# Substitutions in a minibinder designed against YafP

The target was YafP, a putative bacterial N-acetyltransferase, and the binder was a helical miniprotein of 82 residues.

Target sequence: MHEKNQIEIRSATVADYDALADVMFDAVRHGPSAYTEEQRQAWVPQPRRGVDWVERLSSQSIFVAANSSEVVGFMSLAEAGYIDFAYIRPSAQGTGVFRRLYESIEKLSQQNGETRLWVHASLMAQPAFAAMGFAIKKKEVVQIGEQSLDRFEMEKRIGIH

Starting binder sequence: MTFEEFLEELREILREAGFAFRVTPEEREKFREIYEAYLDMRRRGVSLAEAYRELDRIFIRQGYDRDPAYILISAILELYRR

Co-folded model of the target and the binder:
């Protein structure tokens, strides 16, 4: 029996939080990257866990992409239209998962009355957000430990429904 | 604990974790707010979870990038546990 890798988009629960951290770690450390190993190590030295991680996520609306075996991606919406996380495992990249997660975020934002979405995108994420219609507003250099990482503040105006 | 002692304790915690810590002249007022919040939370005896939330709100309002803020809050909470 050949089971296709069927990916469902759903809301996260607290039980997903460790898996979300694993997705972030996988995406940053194992995926294609314009950052050096030293930069990636400083950014995500290990999968996040514990009280700090739970509290970071608990105030956000989070959509996950999952198949029958594992969570493969997630995207989160914080206050004021801010997209805090957008990560997809390398094994699931290029399969339309980013767009599906984003569409859920955009729909929720419109329901909440937001007219603007914005994000701080990594070098790898910038093209994906550009494809969703975001524009670069500011190029930034972020200091993490002894490393400097290029980032982009990006935004998109969205319609009210 | 004085403001300078607070900064030095954070520097030591971050250094042990492999992170450089420096406060530019422009950032000193921002860190003074964080220090005052730390003292207030310690006086009130708030839980680690509440302390995280209060600190995170301050870092967001101050415009810190979310990844450095996560690292800084973790260091402050390590100090808070001591």
């Amino acid at each position: 029996m050949h089971e296709k890798n069927q990916i469902e988009i759903r809301s996260a629960t607290v039980a997903d939080y460790d898996a979300l951290a694993d997705v972030m770690f996988d995406a940053v450390r194992h995926g294609p990257s314009a950052y050096t190993e030293e930069q990636r190590q400083a950014w995500v030295p290990q999968p996040r866990r514990g009280v700090d991680w739970v509290e970071r996520l608990s105030s956000q609306s989070i959509f996950v992409a999952a198949n029958s075996s594992e969570v493969v991606g997630f995207m989160s919406l914080a206050e004021a239209g801010y997209i805090d996380f957008a990560y997809i495992r390398p094994s699931a990249q290029g399969t339309g998962v980013f767009r599906r997660l984003y569409e859920s975020i955009e729909k929720l934002s419109q329901q909440n009355g937001e007219t603007r979405l914005w994000v701080h995108a990594s070098l790898m994420a910038q093209p994906a957000f550009a494809a969703m219609g975001f524009a670069i507003k500011k190029k930034e250099v972020v200091q993490i430990g002894e490393q400097s990482l290029d980032r982009f503040e990006m935004e998109k105006r969205i319609g009210i429904h | 604990m004085t403001f300078e002692e607070f900064l030095e304790e954070l520097r030591e915690i971050l250094r042990e974790a492999g992170f450089a810590f420096r406060v530019t002249p422009e950032e000193r007022e921002k860190f003074r707010e964080i220090y005052e919040a730390y003292l207030d939370m310690r006086r009130r005896g708030v839980s680690l979870a509440e302390a995280y939330r209060e600190l995170d709100r301050i870092f967001i309002r101050q415009g810190y990038d979310r990844d450095p803020a996560y690292i800084l809050i973790s260091a402050i909470l390590e100090l808070y546990r001591r």

The site on YafP included a helical face bearing D52, W53, E55 and R56, a stretch running from A42 and W43 to R48, and the strand residues D84, V142, I144 and R151. The starting binder met it with helices 3 and 4 and with loop residues. All structures and binding effects described here came from computation, and none was measured. Each step modified the baseline, the best design up to that point.

## 1. D65T/Y70H

D65T/Y70H was a large predicted loss for binding. Binder D65 had formed a salt bridge with target R151 and touched V142, while binder Y70 had rested against target R48, D52 and W53. The variant could not be placed reliably on the target. Loss of the negative charge, the smaller and more polar ring, or both may have been responsible.

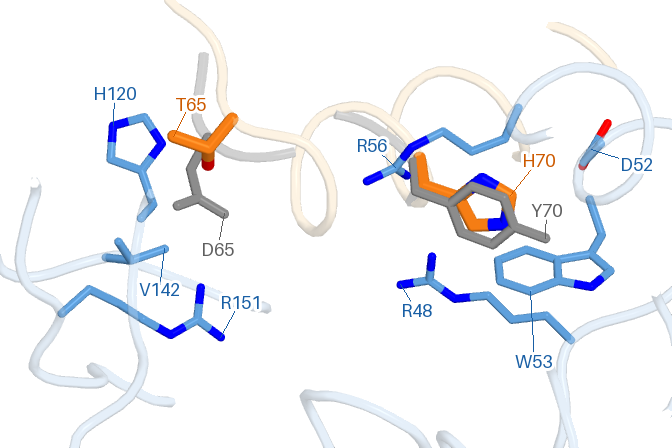
D65T/Y70H overlaid on the baseline pose, with old side chains in gray, new ones in orange, and target residues, including R48, D52, W53, V142 and R151, in blue. In every panel, a dashed line is a polar contact in that particular model; the text counts only contacts that most of the models share.

## 2. A49R/D67P

With A49R/D67P, predicted affinity worsened sharply. Binder D67 had hydrogen-bonded to target W43 and paired with both R48 and R151, and binder A49 had lain against target E55. No dependable complex emerged. Proline cannot form those salt bridges and may have distorted helix 4, although its effect could not be separated from that of the bulky arginine.

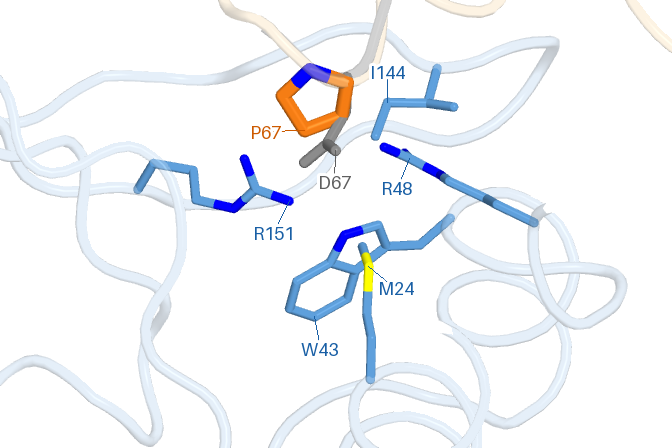
D67P overlaid on the baseline pose, near target W43, R48 and R151.

## 3. A49D/D65I

The A49D/D65I variant was predicted to bind far less tightly than the baseline, and its position on the target was uncertain. Aspartate at binder position 49 would have put a negative charge beside target E55. Isoleucine at binder position 65 might have suited target V142, but could not pair with R151. Either change could have weakened the electrostatic match.

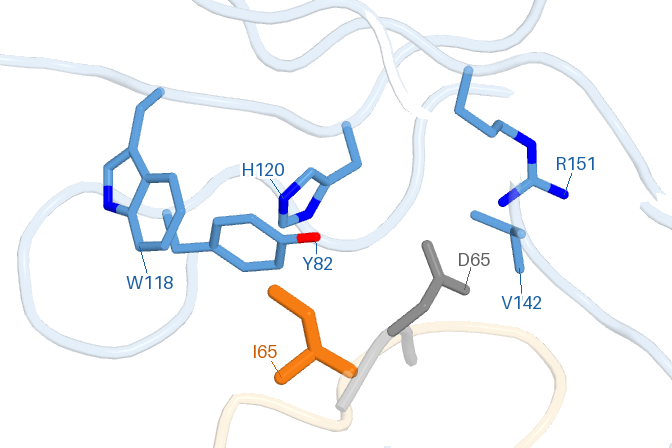
D65I superimposed on the baseline pose, with target Y82, W118, H120, V142 and R151.

## 4. F19Y/Y52L

Modelling F19Y/Y52L suggested much poorer binding, with no well-defined complex. Binder F19 had contacted the nonpolar target residues A42 and I144, where an added hydroxyl might have been costly to bury. Binder Y52 had spread across target D52, E55 and R56, a surface that leucine would probably cover less fully. The two effects were not separated.

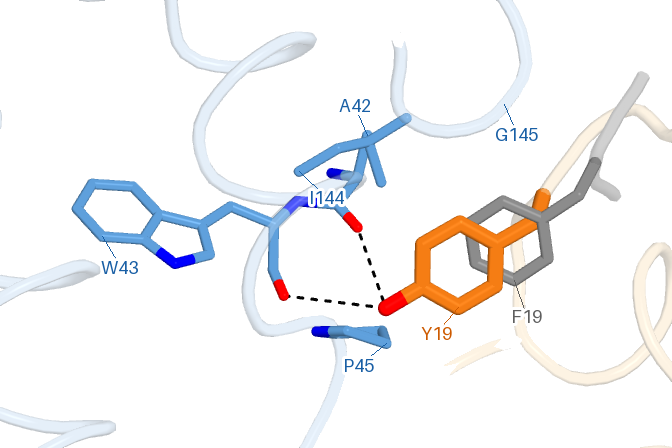
F19Y with target A42, W43, P45, I144 and G145.

## 5. L77F

In the model, L77F appeared strongly unfavorable to binding. Binder L77, in helix 4, had only grazed target D52, yet the variant had no reliable placement. So slight a contact did not explain the loss, although a rigid aromatic ring may have been too bulky there.

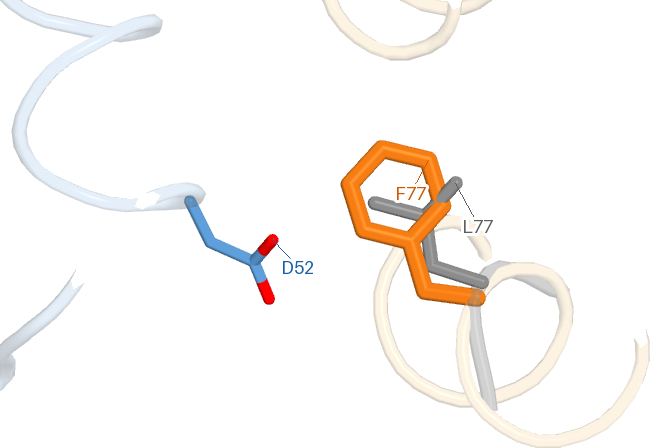
L77F overlaid on the baseline pose, beside target D52.

## 6. Y70G

Y70G was a major loss for computed binding. Glycine removed the binder ring that had lain against target R48, D52 and W53, and no convincing binding mode remained. As a lone substitution, it showed that this position mattered, probably through the surface the ring covered and perhaps also because glycine tends to destabilize helices.

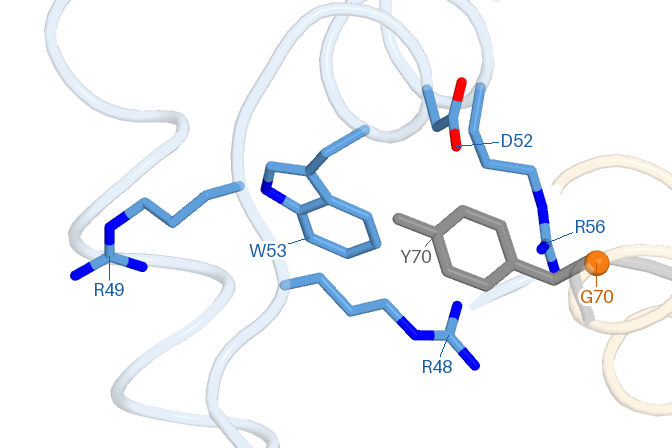
Y70G superimposed on the baseline pose, with target R48, R49, D52, W53 and R56.

## 7. S74Y

After S74Y, expected affinity fell steeply. Binder S74, in helix 4, had hydrogen-bonded to target D52, whereas the variant's contacts could not be established. Tyrosine also carries a hydroxyl, but holds it much farther from the backbone, so it plausibly overshot the carboxylate and crowded the interface. The starting design remained the baseline.

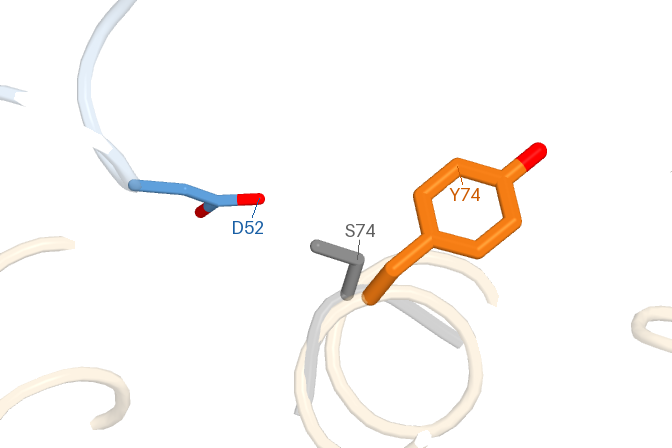
S74Y overlaid on the baseline pose, next to target D52.

## 8. T24R/P68E

The T24R/P68E variant was predicted to bind more tightly and became the new baseline. Binder P68, early in helix 4, had contacted target V142 and I144. Glutamate kept the I144 contact and added a hydrogen bond to the backbone of target G145. In a binder loop, T24 had made no lasting contact, whereas R24 brushed target Q143 and G145.

Elsewhere, binder D65 no longer sat near the like charge of target E140, and binder R66 stopped pressing against target R56. The new hydrogen bond and reduced repulsion may both have helped, but neither substitution could be credited alone.

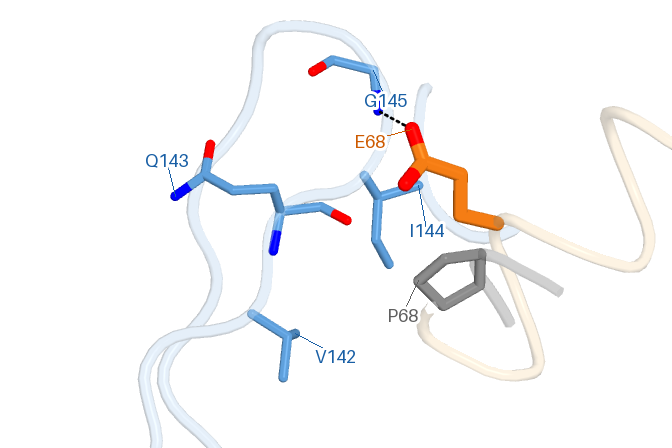
P68E with target V142, Q143, I144 and G145.

## 9. L7V

Calculations on L7V suggested better binding, and it was carried forward with T24R/P68E. Binder position 7 lay in helix 1, where neither leucine nor valine made persistent contact with the target. The contacts therefore did not explain the gain, though a small adjustment within the binder's own fold was one possibility.

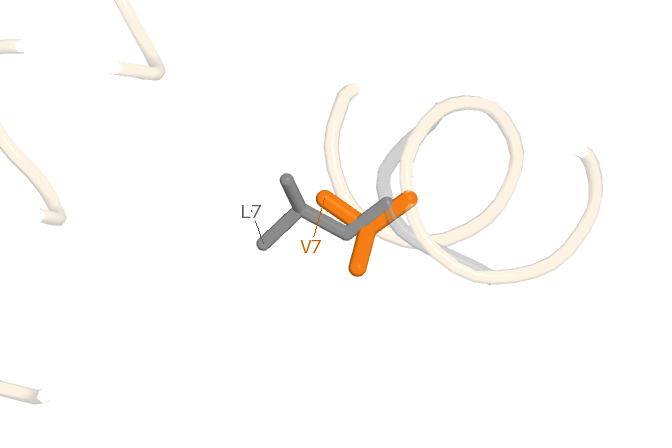
L7V, with no target residue near enough to be drawn.

## 10. L48F/Y52M

Placed in the baseline, L48F/Y52M appeared highly unfavorable to modelled binding. In binder helix 3, F48 touched target V51 as leucine had. Binder M52 kept the tyrosine's contacts with target D52 and E55, but not with R56. Target E55 also lost its contact with binder A49 and its salt bridge with binder R53, and a hydrogen bond that binder Y70 made to target D52 in this baseline disappeared. This spread of losses suggested that the pair had altered how helix 3 sat on the target helix.

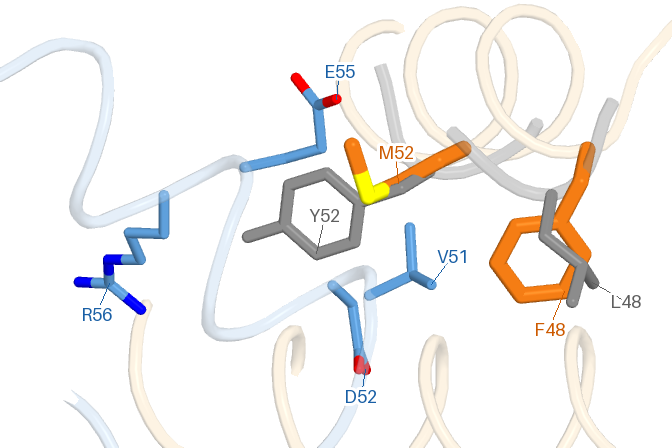
L48F/Y52M with target V51, D52, E55 and R56.

## 11. R53N/Y70F

R53N/Y70F was a substantial predicted loss. The salt bridge from binder R53 to target E55 gave way to a hydrogen bond from the shorter, neutral asparagine. Binder F70 retained the ring contacts with target R48, D52 and W53, but lacked the tyrosine's hydrogen bonds to D52 and the W53 backbone. Both substitutions thus reduced polar interactions with the same target helix, and this step alone could not apportion the cost.

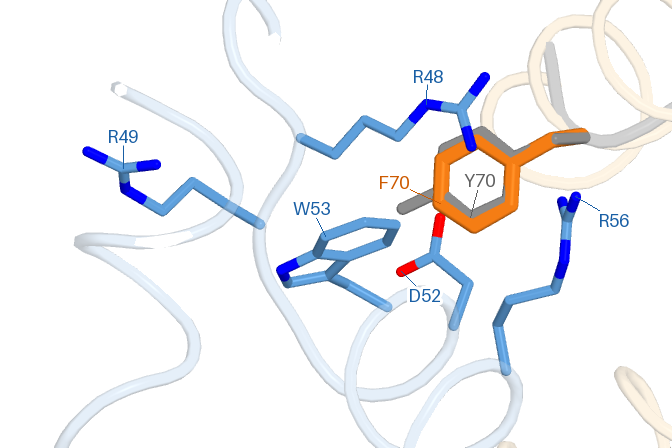
Y70F with target R48, R49, D52, W53 and R56.

## 12. R66N/Y70T

With R66N/Y70T, computed affinity dropped markedly, and the bound arrangement was unresolved. Binder R66 had leaned on target Y82, which asparagine might have been too short to reach. Threonine at binder position 70 offered a hydroxyl but no ring to cover target R48, D52 and W53. The result resembled that of Y70G, although R66N may have contributed.

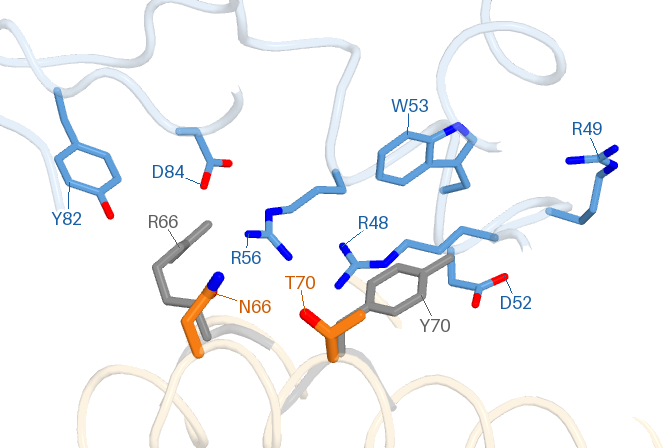
R66N/Y70T overlaid on the baseline pose, near target R48, D52, W53, Y82 and D84.

## 13. A17M/I71N

The A17M/I71N variant was predicted to bind far more tightly, and both substitutions joined the baseline. Binder A17, in helix 1, had only skimmed target Q41, P45 and Q46, whereas the longer methionine settled against Q46. In helix 4, binder N71 preserved the isoleucine's contact with target P45 and added a hydrogen bond to the backbone of A42. Binder A20 also regained contact with target E146.

The pair plausibly improved the fit to this stretch of the target by combining greater reach with an amide able to bond to its backbone. Their separate shares were unknown.

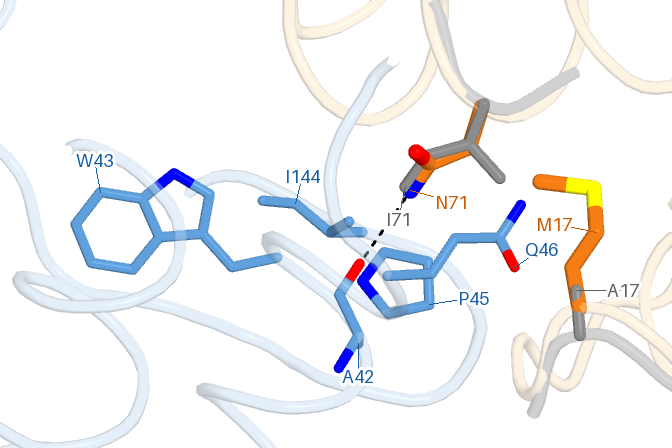
A17M/I71N with target A42, W43, P45, Q46 and I144.

## 14. G18N/Y70F

Modelling G18N/Y70F suggested essentially unchanged binding, and the baseline was retained. Binder loop residue 18 kept its backbone hydrogen bond to target Q41, although neighbouring binder M17 lost contact with target Q46. Binder F70 again kept the ring contacts while giving up the hydrogen bonds to target D52 and W53. The tyrosine hydroxyl thus seemed dispensable in this combination.

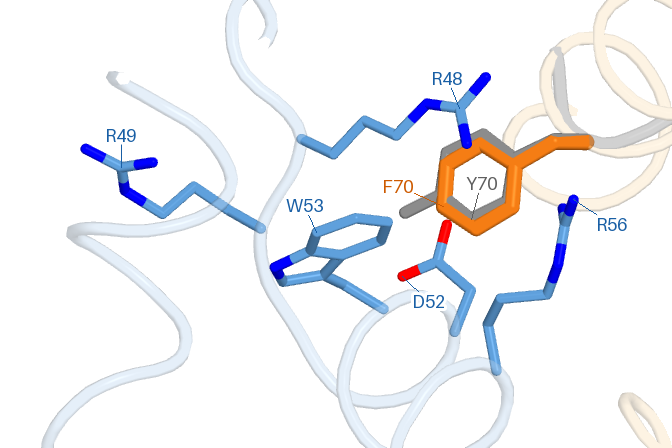
Y70F among target R48, R49, D52, W53 and R56.

## 15. G18N

On its own, G18N appeared strongly unfavorable to predicted binding. The backbone hydrogen bond to target Q41 survived, but binder A20, Y52 and R66 lost their contacts with target E146, R56 and Y82, respectively. Replacing a flexible glycine may have reshaped the loop and shifted the binder. Any such effect depended on context, since the same substitution had been tolerated alongside Y70F, and the contacts did not reveal why.

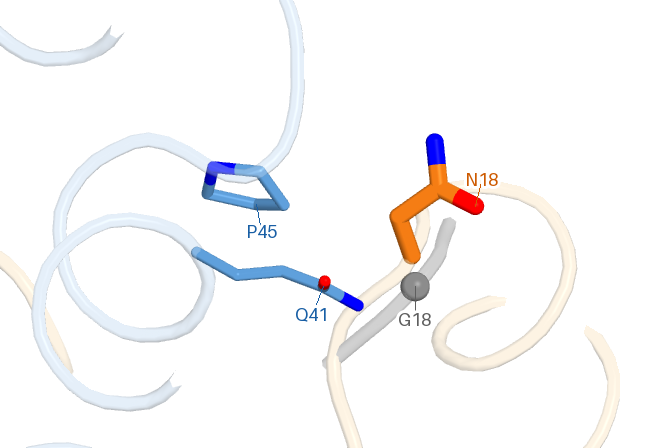
G18N with target Q41 and P45.

## 16. A20S/Y70F

With A20S/Y70F, predicted affinity was roughly maintained, and the baseline stood. Binder A20 had rested on target E146, whereas serine only brushed G145 and E146, and binder R22 gained a salt bridge to that glutamate. Binder F70 once more kept its packing without the hydrogen bonds.

This second neutral result with Y70F pointed to R53N as the likelier cause of the loss in step 11. That inference was tentative, because the baseline had changed and Y70F had always had a partner.

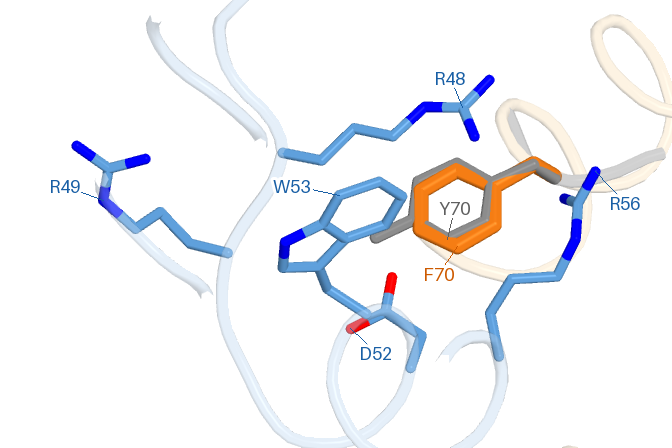
Y70F beside target R48, R49, D52, W53 and R56.

## 17. G18N/D65E

G18N/D65E was a large loss for modelled binding and gave no trustworthy complex. Binder G18 had bonded through its backbone to target Q41, and binder D65 had lain against target V142 and I144 while pairing with R151. Glutamate kept the charge, but its extra length may have spoiled that geometry. Because G18N had been harmful alone, the loss could not be assigned to D65E.

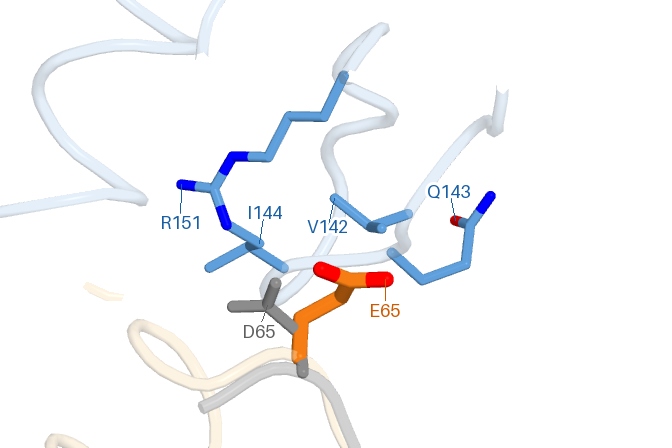
D65E overlaid on the baseline pose, with target V142, Q143, I144 and R151.

## The resulting design

The best design was the baseline established in step 13. It carried L7V/A17M/T24R/P68E/I71N and was predicted to bind far better than the starting design, with a confidently modelled interface.

Final binder sequence: MTFEEFVEELREILREMGFAFRVRPEEREKFREIYEAYLDMRRRGVSLAEAYRELDRIFIRQGYDRDEAYNLISAILELYRR

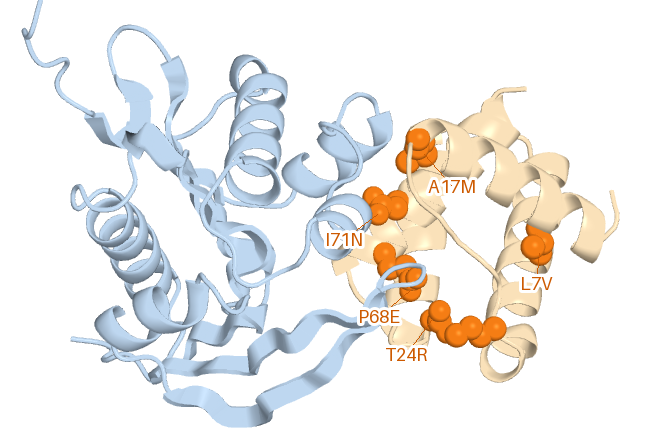
The whole final complex, with the target in pale blue, the binder in pale orange, and side chains that differ from the start as orange spheres.

## What the predictions favored for YafP

The predictions favored a charged cluster around the start of binder helix 4. There, binder D65 paired with target R151, binder R66 with target D84, and binder D67 with target R48 and R151 while also bonding to W43. Binder position 70 was best served by a six-membered aromatic ring against target R48, D52 and W53, with the hydroxyl apparently secondary. Along the target helix, the preferred binder residues were L48 at V51, a small A49 and a positive R53 at E55, a broad Y52 across D52, E55 and R56, and a short, polar S74 at D52. Many of these preferences rested on paired substitutions.

Two predicted gains came with new hydrogen bonds to the target backbone, from binder E68 to G145 and from binder N71 to A42. Each was accompanied by a longer side chain reaching the target, binder R24 and M17, respectively. The models also favored keeping binder G18 and the nonpolar F19, which lay against target A42, P45, I144 and G145, and they preferred valine at binder position 7, away from the interface.

The predictions argued most directly against bulky aromatics at binder positions 74 and 77, removal of the ring at 70, and asparagine at 18 on its own. With less certainty, they argued against disturbing the charged cluster, replacing binder Y52 with an aliphatic residue, charging binder position 49, or giving up the salt bridge to target E55.